Biochemist: The target is a YdhG-like domain-containing protein from Nocardioides: MPKFDSIDDYLASLPDDQRAVVEQIERRVLAVAPDATRVIRYDMPTWQVDGSSLVHAAAWKKHVSLYPVPAAGDADLDRDLAPYAGAKGTLKFSYAEVDYDLIERAVRRLARTRT

The starting antibody Fv is: VH: EVQLVESGGGLVQPGGSLRLSCAASGFTFKDYAMNWVRQAPGKGLEWVGEINEEDEEGTTHYAESVKGRFTISRDDSKNSLYLQMNSLKTEDTAVYYCAREVYADDYRPRAILGFDPWGQGTTVTVSS VL: DIVMTQTPLSLSVTPGQPASISCKSSQSLVNSYGFTGLNWVLQKPGQSPQRLIYEVSNRASGVPDRFSGSGSGTDFTLKISRVEAEDVGVYYCMQSFEGTTFGQGTKLEIK

This is the structural model for those sequences.
Amino acid sequence: MPKFDSIDDYLASLPDDQRAVVEQIERRVLAVAPDATRVIRYDMPTWQVDGSSLVHAAAWKKHVSLYPVPAAGDADLDRDLAPYAGAKGTLKFSYAEVDYDLIERAVRRLARTRT
Amino acid sequence: EVQLVESGGGLVQPGGSLRLSCAASGFTFKDYAMNWVRQAPGKGLEWVGEINEEDEEGTTHYAESVKGRFTISRDDSKNSLYLQMNSLKTEDTAVYYCAREVYADDYRPRAILGFDPWGQGTTVTVSS
Amino acid sequence: DIVMTQTPLSLSVTPGQPASISCKSSQSLVNSYGFTGLNWVLQKPGQSPQRLIYEVSNRASGVPDRFSGSGSGTDFTLKISRVEAEDVGVYYCMQSFEGTTFGQGTKLEIK
């Protein structure tokens, strides 16, 4: 049985400060992909375009993660993302250091490299 | 070089408790989700549960048959995985294996490529 | 839960002959990113299980090329082109798409 039925249920489960972070991430995702559908996959917020997942985000106690890391090939972006690269193809940001502009750049790369 | 070694198996009465350990070496233990799998005598493999890695805060999942009775924990500073078994039943009699998840090195999230390595197993016998 | 069904459950093969094991899942094992969470595990007599094939068709390190995996979606096959005495054991399919589930196992014997 899935832990959450919707992104709204997921958000309701979070402390206020973590909820605000995920809401800002969603705003940046929807700025890139305004027609994305909002679903839960892997017990985390997921935004899909044309039935295919664009990006997932999860709030943890000490950090927020985005999945997946964008494909390499943009040297400036690759350099700027490198400090945040984690295991399992993740981007990992401590809550004090979340960079929403960088996240938007990452999501734009994901959207452009979809096939 | 990458090794998992289980210990703590033994004979226990129904309703009893037992704690299994799995010592890991040769890899960065905190970066890997770990699993327990059991095998009853003459039977196939049965997944018991998993514990996620440090980045997913050690969240756990359990097979329905053990939920509420078994607890998986880990101590990343000791490279150790544990299985606390309470309210043991005769059907819990099995060899218990620990196993490490393996991941793809590409960008596909949740691409779990099975388990490698597996430990040698430790035997739990629940009998009156 | 995803049910994994193996056939046959037992197989007796003359050395040098091929063997084929079927595994069917109760639902597709393909995720949104094109990953197919189907693996094969071998347990030789008296030994721990070992990873044999991952993601349908990729051989784990040290696995001879006489082993091959194939399939898609819900239907998967493990083949051994020429069975050798060292291949005896129990073969399990294992889904890693959503949680973990094993098939019943197929015991391979030499006749």

Structural biologist: Every structure and outcome here comes from a computed prediction of the interface rather than a measurement.

Biochemist: Numbering sequentially along the antibody's heavy (H:) and light (L:) chains, the first candidate has E to P at position H:57 in CDR-H2 and Y to H at position H:103 in CDR-H3. What happens?

Structural biologist: Predicted binding is reduced. Neither this candidate nor the starting design, our template, can be placed reliably on the target, so contacts offer no explanation.

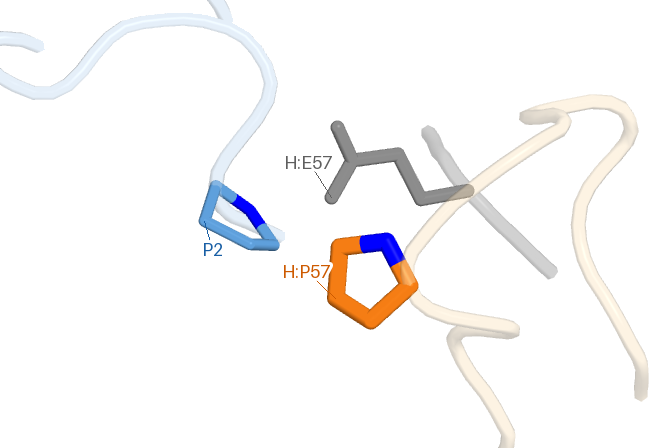
E to P at position H:57 near target P2, with the old side chain gray, the new one orange and the target blue. The close-ups each come from a single predicted structure, whose polar contacts are dashed; a bond that most other predictions lack is treated as absent in the text.

Biochemist: What about D to R at position H:55 in CDR-H2, with Y to T at position H:107 in CDR-H3?

Structural biologist: The pair is computed to be unfavorable. It reverses a charge and removes a ring, and their effects cannot be separated.

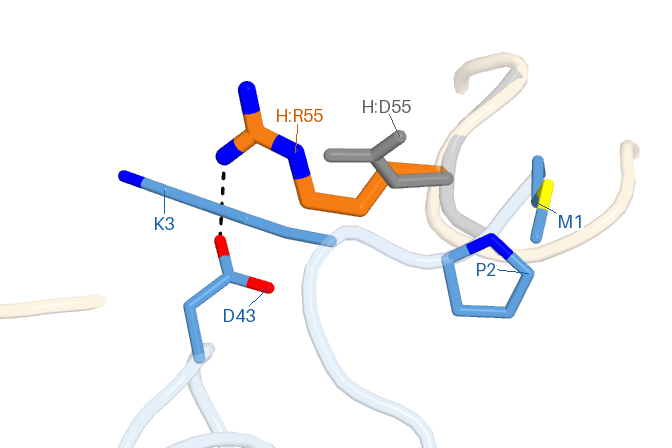
D to R at position H:55, with target M1, P2, K3 and D43.

Biochemist: And E to R at position H:57 alone?

Structural biologist: That candidate is predicted to bind worse. With a positive charge replacing the acid, the binding geometry remains uncertain.

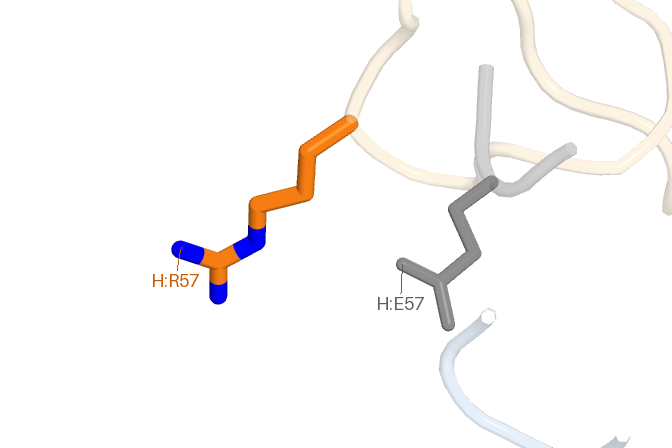
E to R at position H:57, with no target residue near enough to draw.

Biochemist: Next is D to Y at position H:55, plus N to L at position L:31 in CDR-L1.

Structural biologist: The modelled interaction gets weaker. Both side chains become more hydrophobic, but there are no trustworthy contacts to interpret.

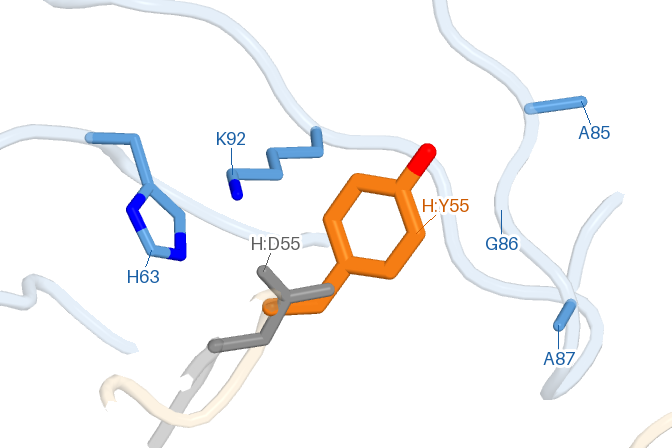
D to Y at position H:55, near target H63, A87 and K92.

Biochemist: How does E to Q at position H:57 fare?

Structural biologist: It is computed to be unfavorable. Glutamine keeps the length and drops the charge, and the antibody's placement stays unresolved.

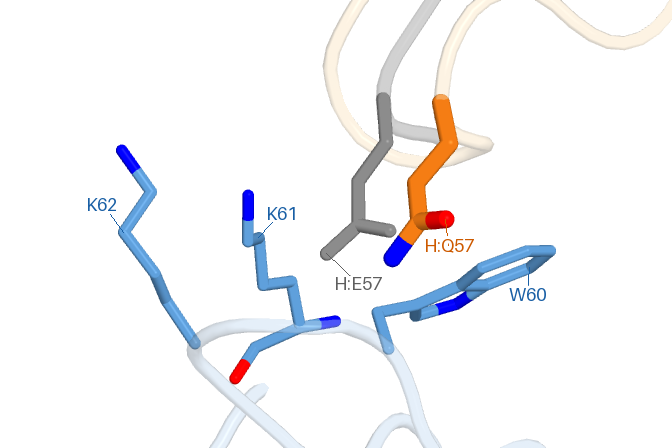
E to Q at position H:57, beside target W60, K61 and K62.

Biochemist: And D to W at position H:55?

Structural biologist: Predicted binding is reduced. A bulky ring replaces a small acid, with no dependable structure to explain the loss.

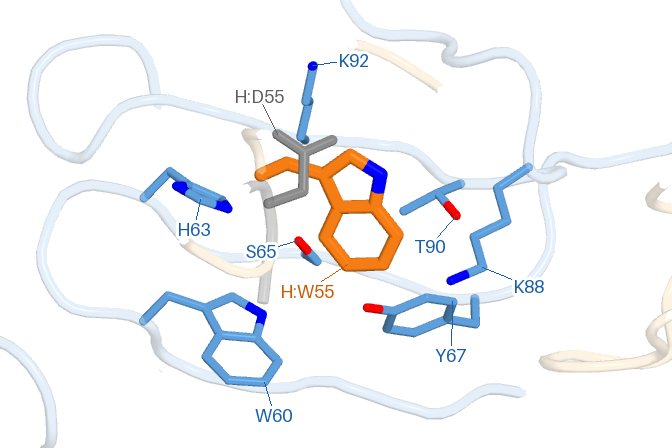
D to W at position H:55, among target W60, H63, Y67 and K92.

Biochemist: What does E to D at position H:57 do?

Structural biologist: Predicted binding is greatly improved, and this becomes the template. The complex is now well defined: H:D57 rests against target W60 and K61 and hydrogen-bonds to the K61 backbone. Aspartate keeps the charge but is one methylene shorter, which suggests that reach matters here.

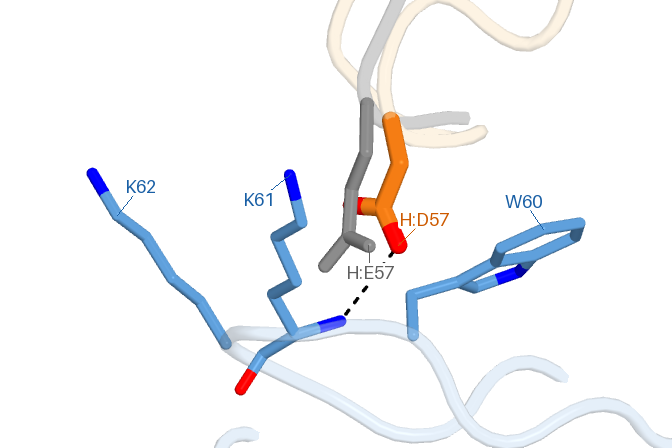
E to D at position H:57, beside target W60, K61 and K62.

Biochemist: Then D to Y at position H:57?

Structural biologist: The modelled interaction gets much weaker, and the placement becomes unreliable again. A large ring probably cannot reproduce aspartate's fit against target W60 and K61.

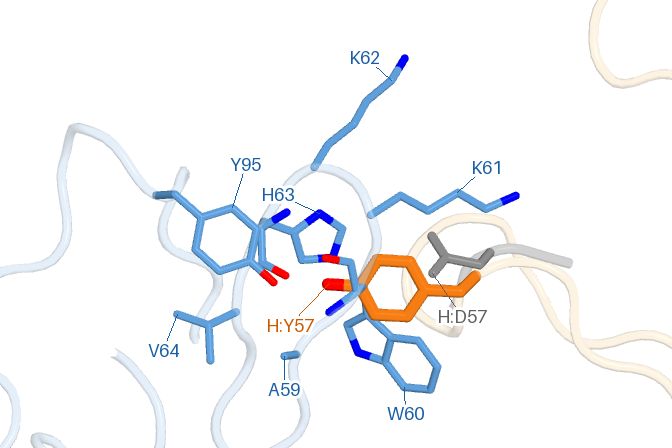
D to Y at position H:57, with target W60, K61 and H63.

Biochemist: In CDR-L1, what about S to R at position L:32?

Structural biologist: It is predicted to bind worse. Serine touches target S52 and S53, hydrogen-bonding to both the backbone and side chain of S53. Arginine merely leans on S53, so the lost bonds are a likely cause.

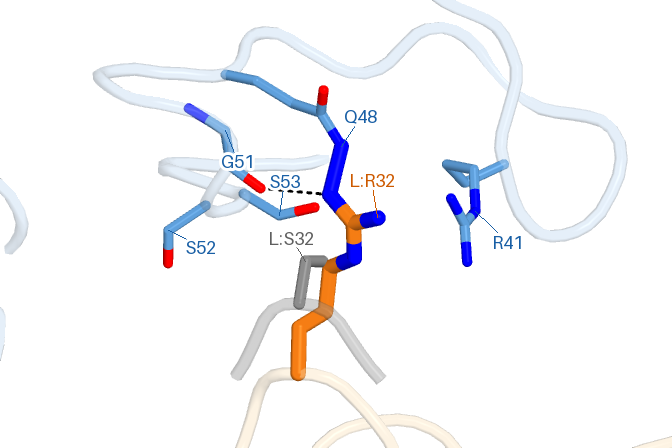
S to R at position L:32, near target R41, S52 and S53.

Biochemist: Suppose D to F at position H:57 comes with R to N at position H:108 in CDR-H3.

Structural biologist: That is computed to be strongly unfavorable, leaving no credible binding geometry. H:R108 only grazes target K88 in the template, so I suspect the loss of H:D57, though neither substitution is isolated.

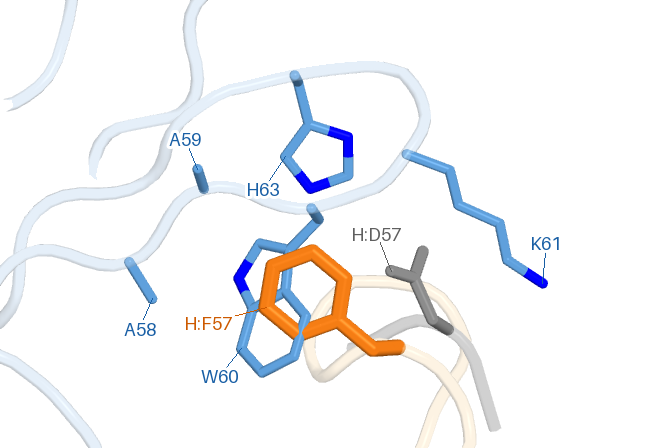
D to F at position H:57, with target A59, W60 and K61.

Biochemist: What of D to G at position H:55 with E to V at position H:56?

Structural biologist: Predicted binding is sharply reduced, and the new contacts are uncertain. In the template, H:D55 forms a salt bridge with target K92 and lies against target H63, to which its backbone hydrogen-bonds. H:E56 touches target W60 and hydrogen-bonds to target Y67. Removing both acids plausibly dismantles this network.

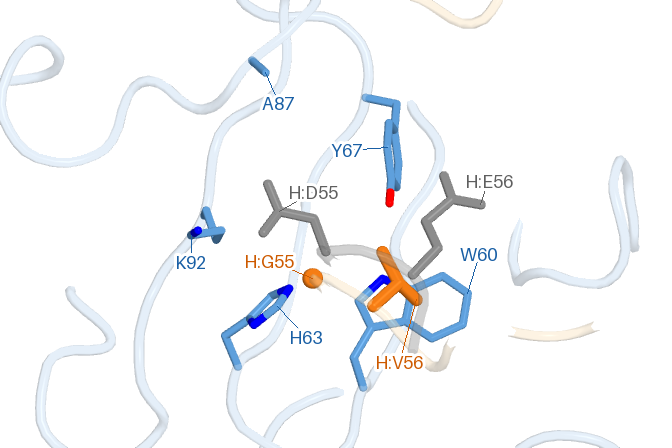
D to G at position H:55 and E to V at position H:56, with target W60, H63, Y67 and K92.

Biochemist: And R to F at position H:110 in CDR-H3?

Structural biologist: The modelled interaction gets stronger, so the substitution joins the template. Arginine contacts only target Y42, whereas phenylalanine nestles among Y42, M44, H56 and Y67. This largely aromatic patch appears to suit a hydrophobic ring, even though L:Y33 loses contact with target S53.

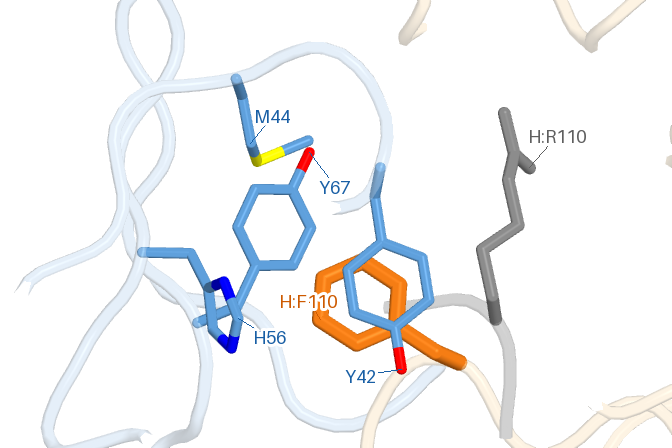
R to F at position H:110, among target Y42, M44, H56 and Y67.

Biochemist: How about Y to F at position H:103 with F to H at position H:110?

Structural biologist: This candidate is predicted to bind far worse. H:F103 still meets target K88 and L:Y33 regains target S53, but H:H110 retains only target Y42. The smaller, more polar ring may fill the patch poorly, although either substitution could contribute.

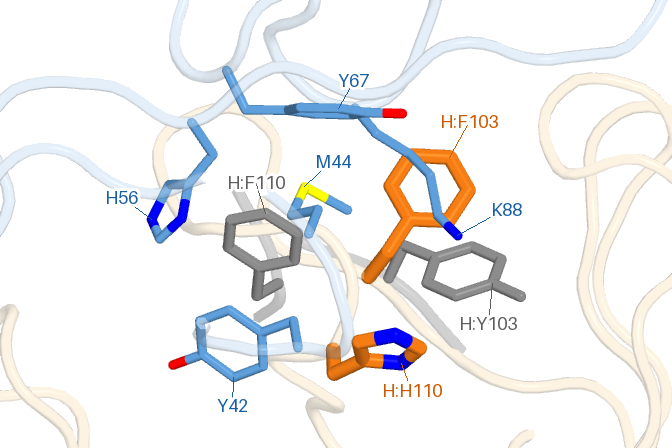
Y to F at position H:103 and F to H at position H:110, with target Y42, M44, H56, Y67 and K88.

Biochemist: And Y to W at position H:103 with F to T at position H:110?

Structural biologist: The pair is computed to be highly unfavorable. Tryptophan keeps the contact with target K88, while threonine reaches only target Y42. That again points to losing phenylalanine, without proving it.

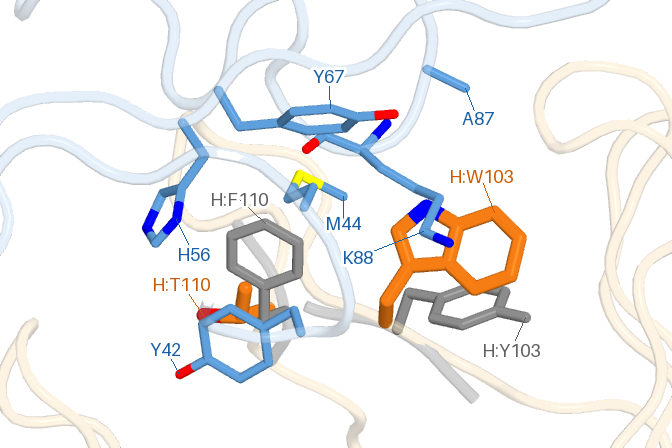
Y to W at position H:103 and F to T at position H:110, with target Y42, M44, H56, Y67 and K88.

Biochemist: What does D to R at position H:55 do on its own?

Structural biologist: Predicted binding is greatly reduced, and the antibody has no settled position. The salt-bridge partner of target K92 becomes a positive residue that probably repels it.

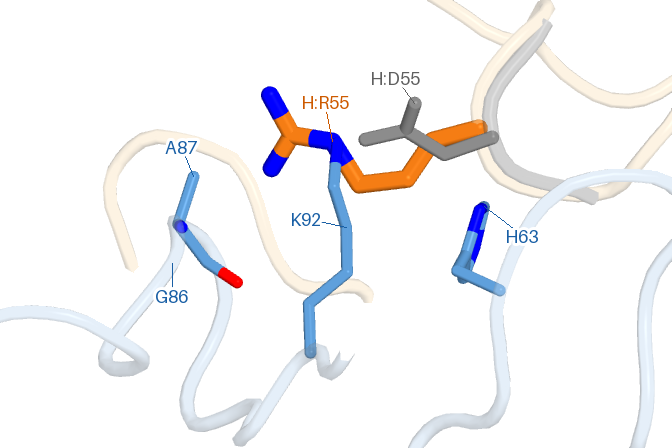
D to R at position H:55, near target H63 and K92.

Biochemist: And Y to N at position H:103?

Structural biologist: The modelled interaction gets weaker. Both residues touch target K88, so the local contacts do not explain it. A ring may cover the lysine's aliphatic stem better, and L:S32 also loses its packing against target S53.

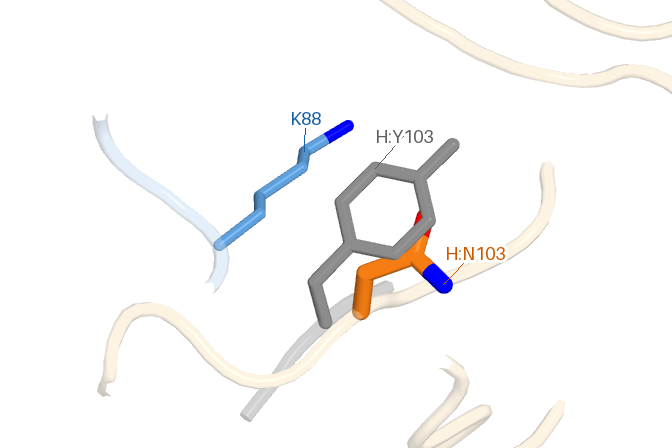
Y to N at position H:103, beside target K88.

Biochemist: In CDR-H2, what about E to D at position H:53 with E to Y at position H:56?

Structural biologist: Predicted binding is improved, and both are kept. Either acid at H:53 forms a salt bridge with target K88. H:Y56 still touches target W60 and trades the hydrogen bond to target Y67 for packing, while H:D55 stops packing against target H63. Aromatic contact may explain the gain, but the credit belongs to the pair.

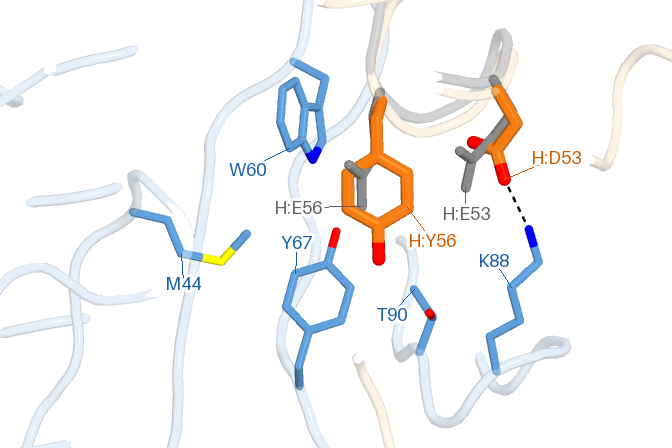
E to D at position H:53 and E to Y at position H:56, with target W60, Y67 and K88.

Biochemist: Which candidate ranks highest overall?

Structural biologist: The one carrying H:D53, H:Y56, H:D57 and H:F110, predicted to bind far better than the start: VH: EVQLVESGGGLVQPGGSLRLSCAASGFTFKDYAMNWVRQAPGKGLEWVGEINDEDYDGTTHYAESVKGRFTISRDDSKNSLYLQMNSLKTEDTAVYYCAREVYADDYRPFAILGFDPWGQGTTVTVSS VL: DIVMTQTPLSLSVTPGQPASISCKSSQSLVNSYGFTGLNWVLQKPGQSPQRLIYEVSNRASGVPDRFSGSGSGTDFTLKISRVEAEDVGVYYCMQSFEGTTFGQGTKLEIK

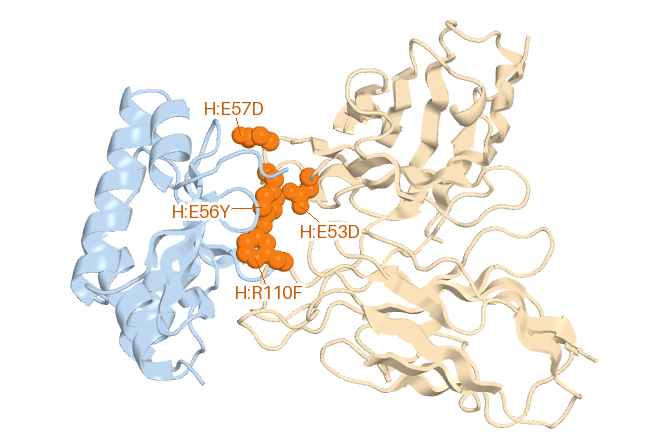
The whole final complex, with the target pale blue, the binder pale orange and side chains that differ from the start as orange spheres.

Biochemist: So what does this target want from a binder?

Structural biologist: The predictions favor acids in CDR-H2: at H:53 for target K88, at H:55 for target K92, and specifically aspartate at H:57 for target W60 and the K61 backbone. They also favor rings: phenylalanine at H:110 among target Y42, M44, H56 and Y67, tyrosine at H:103 against target K88, and probably tyrosine at H:56 against target W60 and Y67. In the light chain, L:S32 and L:Y33 supply hydrogen bonds to target S53 and H56, respectively.

They argue against longer or aromatic side chains at H:57, positive charge or bulk at H:55, arginine at L:32, asparagine at H:103, and charged or, less certainly, smaller polar residues at H:110.